Engineer: How does the starting minibinder sit on its target, a CCXG family PEP-CTERM protein from an unclassified Oleiphilus?

Target: MNSLNISDFSGFFSGNNTISHLSISLTSAISGSWGIEAGLDAGYGAALYVDGSLIENRTDDLWWQYNWNNSDVLSGTAGISAGSHTIDLYWAENCCNGYSSGRFTTDGGSTWQSLSVANIDAATVSEPATLALFGLGLLGLAGVRRFK

Starting binder: QKIEISEEEIEELIEQVKKHKDKNEILAFVSFRVDDDDDDDEETREKLQSLLQAYIELAQAQQ

Predicted complex (target, then binder):
């Protein structure tokens, strides 16, 4: 058994005649909807799960050719509520030494981020306090002016 | 030639995955490699597909 803690699911090489499991554990301070895509080189198929729910299952030869518009790209959406979540991707590769990558969106596909620890960290934190302080400041000013 | 990975070995790998659920991490497990010197690629494909499904079932049942 081989395991590897990685910082970015980008250009991952699984090798010939292997079964791979990539598991993402995250804790989010906010709720949102995530689009999740996996571009795979997986000759014996793949499956994508979020929180134990199957998002997509393939049993055909997957060769995304580094093209996110390829029909071989696994794709789906899931609710990422505040709290802990797991994203699980499973695939089996026969041959010919390809590379796999994952990406996600939190804005309905307008922008995409690589499935990296840094990008997941950025997507799972609360809105900056600056907007909240600005709103409180405006309310405070309105309240003072209404003193009689 | 045998593809031999026990249910206990699969469960041990799944336990390693579970240990990391409390922080933002990405773990990649390559459970095994099957070296098959048969010329019958269909037999190797069926074995790997069956093993993949068995692994998925065990991993998901322990979520």
């Amino acid at each position: 058994m081989n395991s590897l803690n990685i910082s970015d699911f980008s250009g991952f090489f699984s090798g010939n005649n292997t079964i791979s499991h990539l598991s993402i554990s995250l804790t989010s301070a906010i709720s949102g909807s995530w689009g999740i895509e996996a571009g795979l080189d997986a000759g014996y198929g793949a499956a994508l799960y979020v929180d134990g729910s199957l998002i997509e299952n393939r049993t055909d030869d997957l060769w995304w050719q580094y093209n996110w518009n390829n029909s071989d790209v696994l794709s789906g959406t899931a609710g990422i509520s505040a709290g802990s979540h797991t994203i699980d991707l499973y695939w089996a590769e026969n041959c010919c030494n390809g590379y796999s990558s994952g990406r996600f969106t939190t804005d309905g596909g307008s922008t995409w981020q690589s499935l990296s620890v840094a990008n997941i960290d950025a997507a799972t934190v609360s809105e900056p306090a600056t907007l909240a302080l600005f709103g409180l400041g405006l309310l405070g000013l309105a309240g003072v002016r209404r003193f009689k | 030639q045998k593809i031999e990975i026990s249910e206990e070995e699969i469960e041990e790998l799944i336990e390693q995955v579970k240990k990391h659920k409390d922080k933002n991490e990405i773990l990649a497990f390559v459970s095994f490699r099957v070296d098959d010197d048969d010329d019958d690629d269909e037999e190797t494909r069926e074995k790997l597909q069956s093993l993949l499904q068995a692994y998925i079932e065990l991993a998901q049942a322990q979520q």

Analyst: The binder's strand pairs with target backbone on both sides, around Asn2 to Ile6 and Asn17 to Ser25. Its second helix covers target Ile19, Tyr44, Tyr49 and Tyr90. All structures and outcomes here are computed, not measured, and real binding may differ.

Engineer: Which way does binding move with leucine in place of binder Lys23 and glutamate in place of Phe29?

Analyst: Nowhere; predicted binding stays about flat. Position 23 only grazes the target either way. Glu29 trades target Ser3 and backbone pairing with His21 for Phe12 and Ser14.

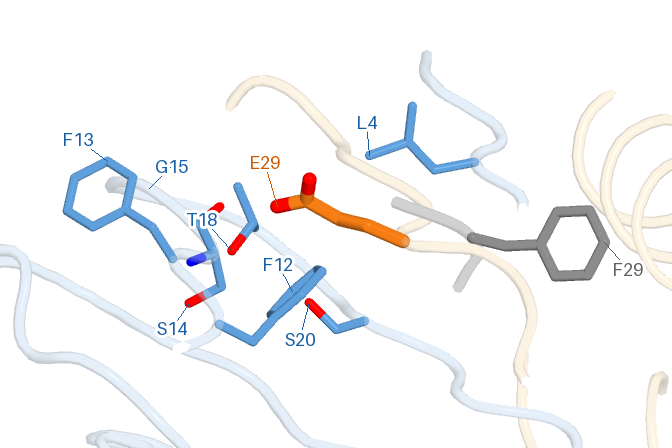
Glutamate in place of Phe29 near target Phe12 and Ser14, with the old side chain gray, the new orange and target residues blue. The close-ups each come from a single predicted structure, whose polar contacts are dashed; the text follows the consensus of the predictions, so the two can differ.

Engineer: Does phenylalanine in place of Arg45 bind more tightly than the parent sequence?

Analyst: No, about as tightly in the model. Both side chains lie against target Tyr44, so the ring apparently adds little.

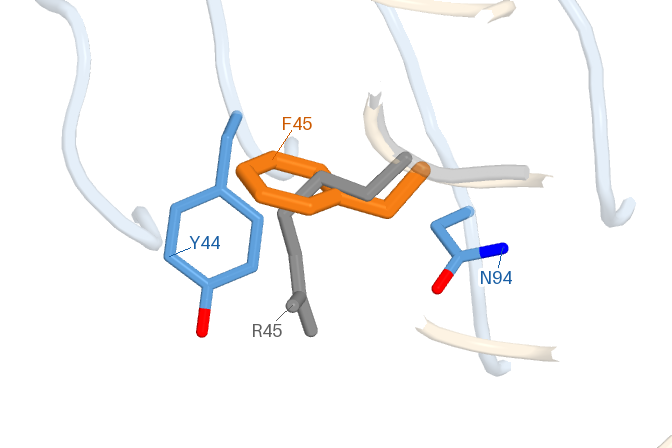
Phenylalanine in place of Arg45, with target Tyr44 and Asn94.

Engineer: Do leucine in place of Ala28, asparagine in place of Ser31 and methionine in place of Leu48 compromise recognition?

Analyst: No, predicted recognition improves greatly, making this the parent sequence. Leu28 keeps alanine's contacts and reaches target Ile6 and Leu22, plausibly filling hydrophobic space. Asn31 adds target Met1, and Met48 exchanges Ile19 for Thr18. No change can be credited alone.

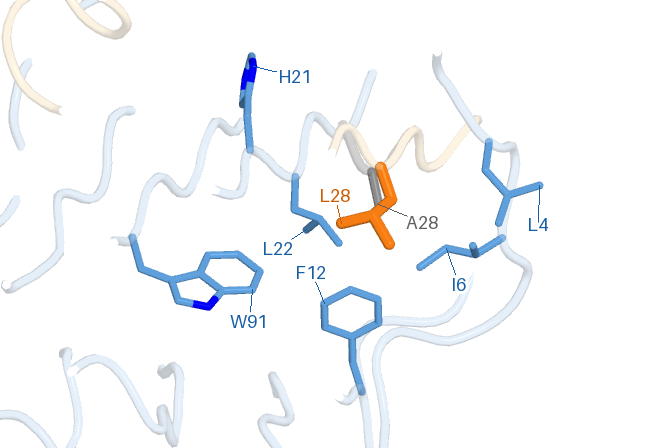
Leucine in place of Ala28, among target Ile6, Phe12 and Leu22.

Engineer: Where does binding go with tyrosine in place of both Ile14 and Leu27, and methionine in place of Gln60?

Analyst: Downward, by prediction. Tyr14 makes no lasting contact, and Tyr27 repeats leucine's. Met60 cannot keep glutamine's hydrogen bond to target Tyr90, which may contribute.

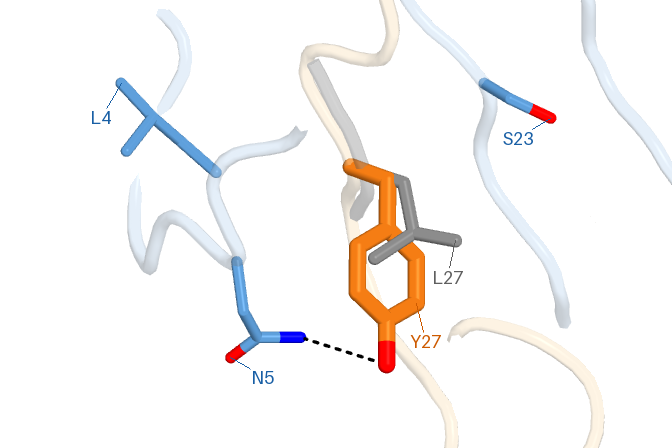
Tyrosine in place of Leu27, beside target Asn5 and Ser23.

Engineer: Does threonine in place of Ile26 tighten binding?

Analyst: No, computed binding is about the same. This smaller, polar loop residue leaves target Ile6, Leu22 and Ile24 but retains Val117 and Ile120. The binder shifts, and its Leu27 takes over backbone pairing with Ile6, perhaps compensating.

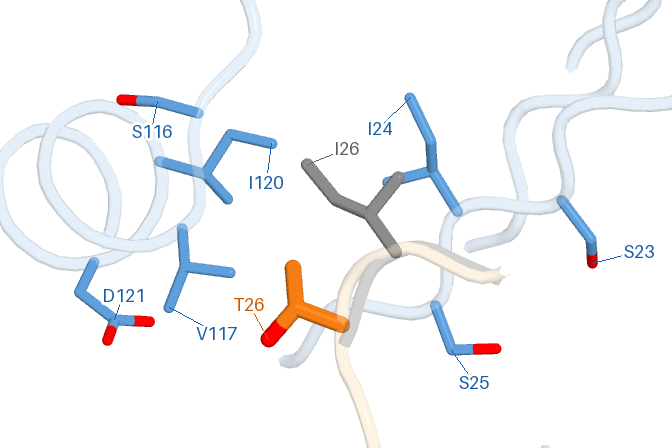
Threonine in place of Ile26, near target Ser25, Val117 and Ile120.

Engineer: Does recognition suffer with threonine in place of Ile26 plus methionine in place of Leu27?

Analyst: No, it is predicted to improve, and both carry forward. The binder shifts, leaving Thr26 hardly in contact. Met27 moves from target Asn5 and Ser23 into Ile26's former pocket, among Ile6, Leu22, Ile24 and Val117, also reaching Phe9 and Leu115. Since threonine alone is neutral, flexible, nonpolar methionine probably makes the difference in this pairing.

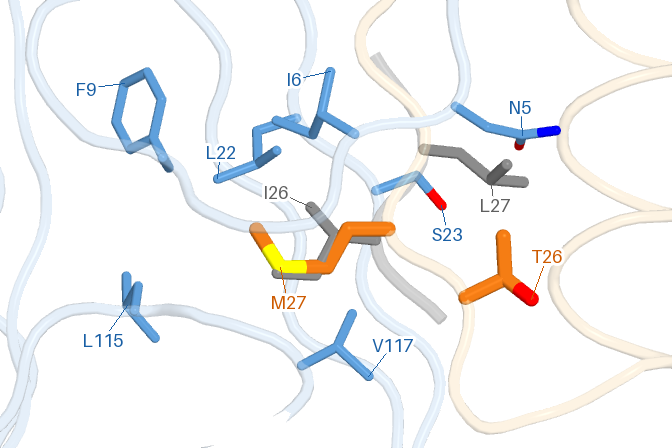
Methionine in place of Leu27 with threonine in place of Ile26, near target Ile6, Phe9, Leu22 and Val117.

Engineer: How does binding move with glycine in place of Asn24?

Analyst: It stays roughly level in the prediction. The loop loses its hydrogen bond to target Thr27, which seems dispensable.

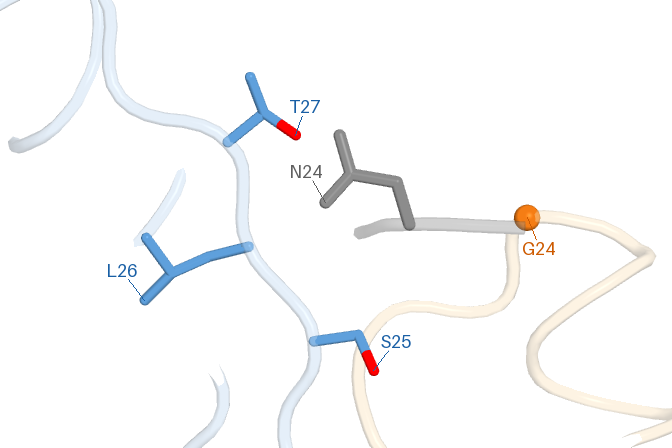
Glycine in place of Asn24, near target Ser25, Leu26 and Thr27.

Engineer: With leucine in place of Phe29 and valine in place of Ala59, is binding tighter?

Analyst: Yes, modelled binding is tighter, giving a new parent sequence. In the shifted strand, position 29 faces target Ile6 and Phe12. Leucine keeps these, exchanging Ser20 and Trp91 for Leu22. The bulkier Val59 adds target His21 alongside Tyr90. Either change could improve the fit.

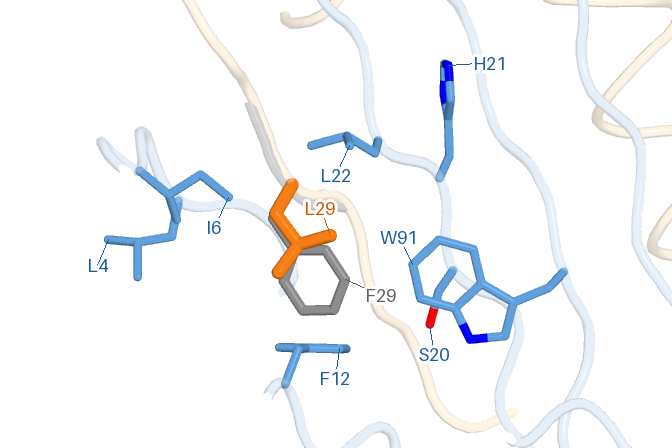
Leucine in place of Phe29, among target Ile6, Phe12 and Leu22.

Engineer: Is recognition compromised by glutamate in place of Leu29 and asparagine in place of Gln49?

Analyst: Yes, severely, the model predicts. Glu29 abandons the hydrophobic cluster and its pairing with target Leu4, turning toward Gly15 and Thr18. Glutamate is tolerated here before the strand shifts, but now it replaces a leucine in greasy surroundings, probably at a cost. The shorter Asn49 also loses a hydrogen bond to target Thr59, so the cause may be shared.

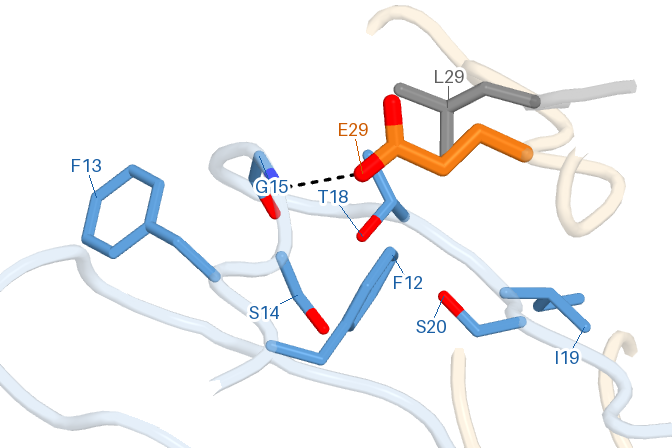
Glutamate in place of Leu29 near target Gly15 and Thr18, with the old binder laid onto the new pose.

Engineer: Which direction does binding take with glutamine in place of both Leu13 and Arg45?

Analyst: Downward, as computed. Gln13 still touches target Asn2. Gln45 stays on Tyr44 but loses arginine's hydrogen bond to the Gly43 backbone. Phenylalanine is tolerated there in an earlier parent sequence, so that bond is an uncertain explanation.

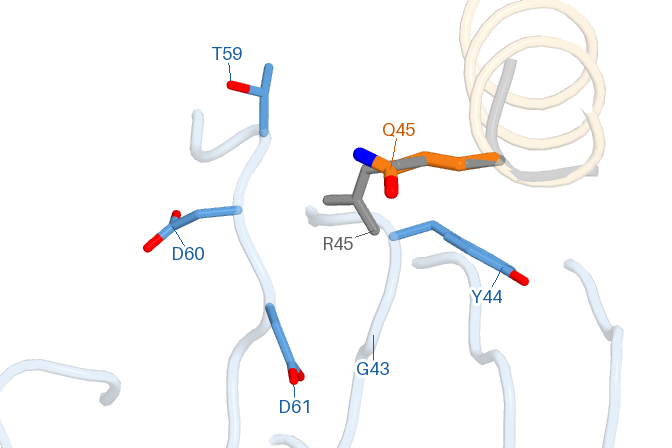
Glutamine in place of Arg45, near target Gly43 and Tyr44.

Engineer: Does the design with isoleucine in place of Lys23 and tyrosine in place of Arg33 bind more tightly?

Analyst: No, less tightly by prediction. Position 23 loses its backbone hydrogen bond to target Ser25. Tyr33 rests on Thr18, giving up arginine's bond to the Asn16 backbone. Either loss might matter.

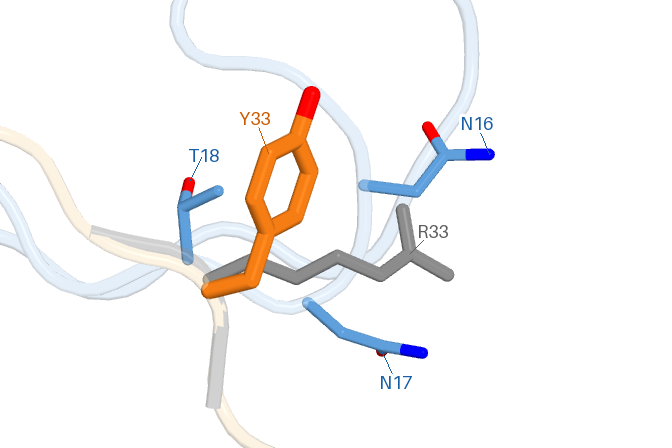
Tyrosine in place of Arg33, beside target Asn16 and Thr18.

Engineer: Does serine in place of Asp40 impair recognition?

Analyst: No, predicted recognition is essentially unaffected. Aspartate's hydrogen bonds to target Tyr44 and Asn94 disappear, suggesting that this loop position contributes little.

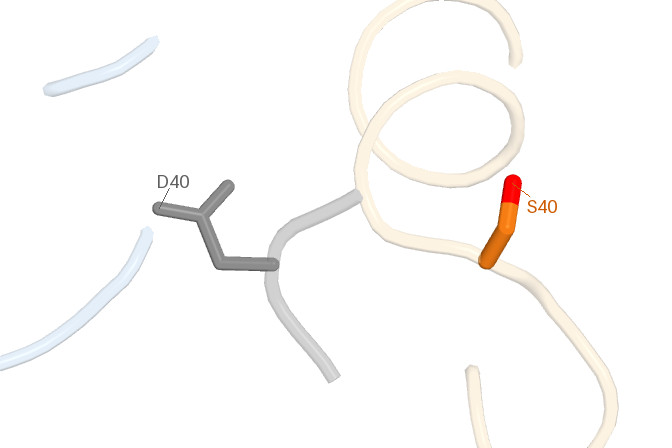
Serine in place of Asp40, with the old binder laid onto the new pose and no target residue close enough to draw.

Engineer: Where do aspartate in place of Phe32 and leucine in place of Gln49 take binding?

Analyst: Sharply downward in the model. Asp32 keeps backbone pairing with target Ile19 and hydrogen-bonds to Met1, but the ring's packing against Ile19 is gone. Leu49 touches target Tyr44 and Thr59 yet cannot make glutamine's bonds to their backbone. Both large drops alter Gln49, though never alone.

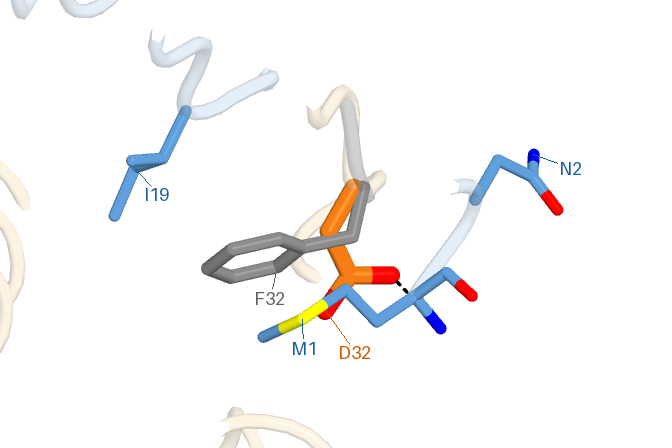
Aspartate in place of Phe32, near target Met1, Asn2 and Ile19.

Engineer: Does alanine in place of Leu13 bind more tightly than the parent sequence?

Analyst: Yes, it is expected to, and it carries forward. Position 13 moves from target Asn2 to Met1, which binder Glu9 and Glu12 now also touch. The small side chain may let the first helix settle against the target's N-terminus.

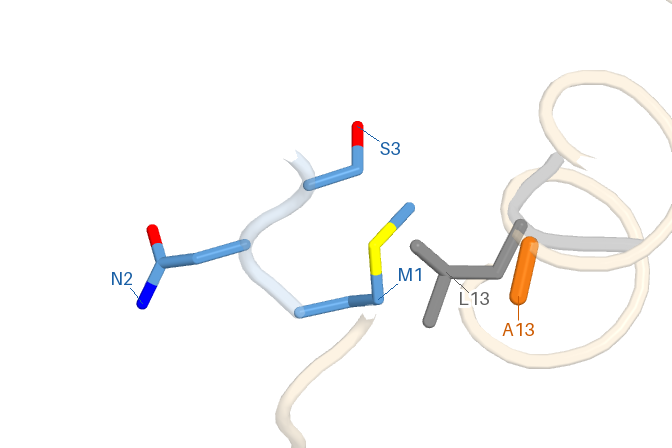
Alanine in place of Leu13, near target Met1 and Asn2.

Engineer: Does valine in place of Glu9 compromise recognition?

Analyst: Yes, predicted recognition weakens. Valine still touches target Met1 but cannot hydrogen-bond to its backbone, and binder Ala13 loses Met1 too. That polar link probably steadies the helix.

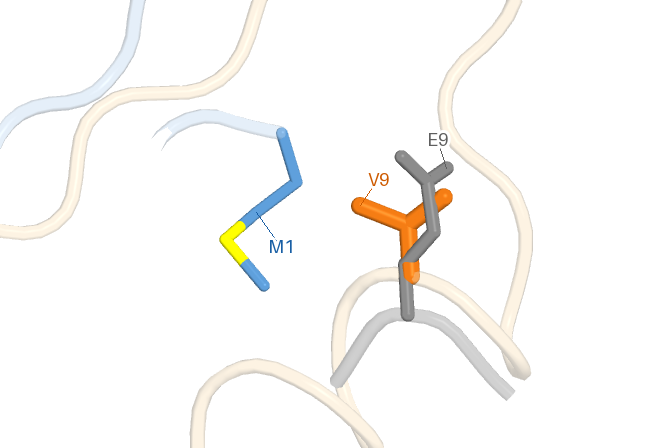
Valine in place of Glu9, beside target Met1.

Engineer: Which way does binding move with lysine in place of Glu8?

Analyst: Downward, by prediction. Neither residue holds a lasting target contact, so direct contacts don't explain it.

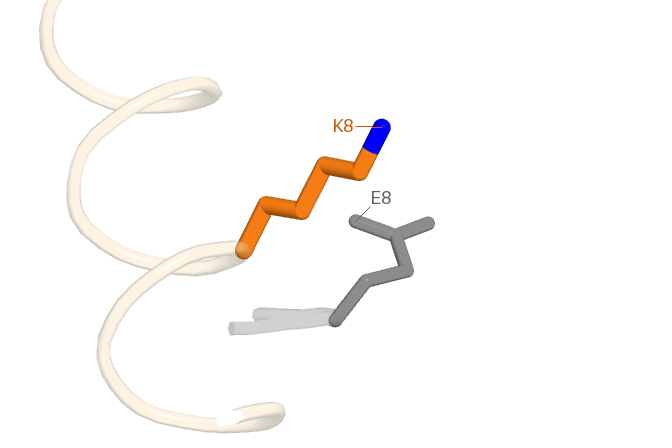
Lysine in place of Glu8, with no target residue close enough to draw.

Engineer: Which design comes out best?

Analyst: The one carrying Ala13, Thr26, Met27, Leu28, Leu29, Asn31, Met48 and Val59. Its predicted binding is far better than the start's, with a confidently modelled interface.

Final binder: QKIEISEEEIEEAIEQVKKHKDKNETMLLVNFRVDDDDDDDEETREKMQSLLQAYIELVQAQQ

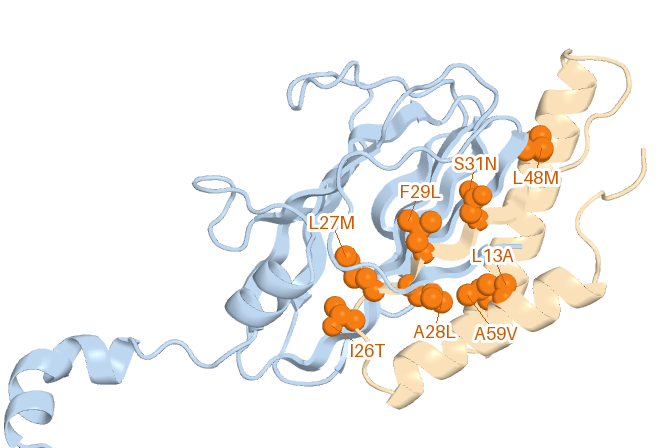
The final complex, with the target pale blue, the binder pale orange and side chains that differ from the start as orange spheres.

Engineer: What does this target want from a binder?

Analyst: The predictions favor a strand paired on both sides, with nonpolar Met27 and Leu29 against the target patch around Ile6, Phe12 and Leu22, and Phe32 over target Ile19. On the first helix, they favor a small residue at 13 and a hydrogen-bonding glutamate at 9, both meeting target Met1. The second helix keeps hydrophobic Leu52, Ile56 and Val59 on target Tyr90, flanked by hydrogen bonds from Gln49 and Gln60.

They disfavor valine at 9 and lysine at 8. With less certainty, since those changes come paired, they argue against acidic residues at 29 or 32 in the final arrangement, and against replacing Gln49.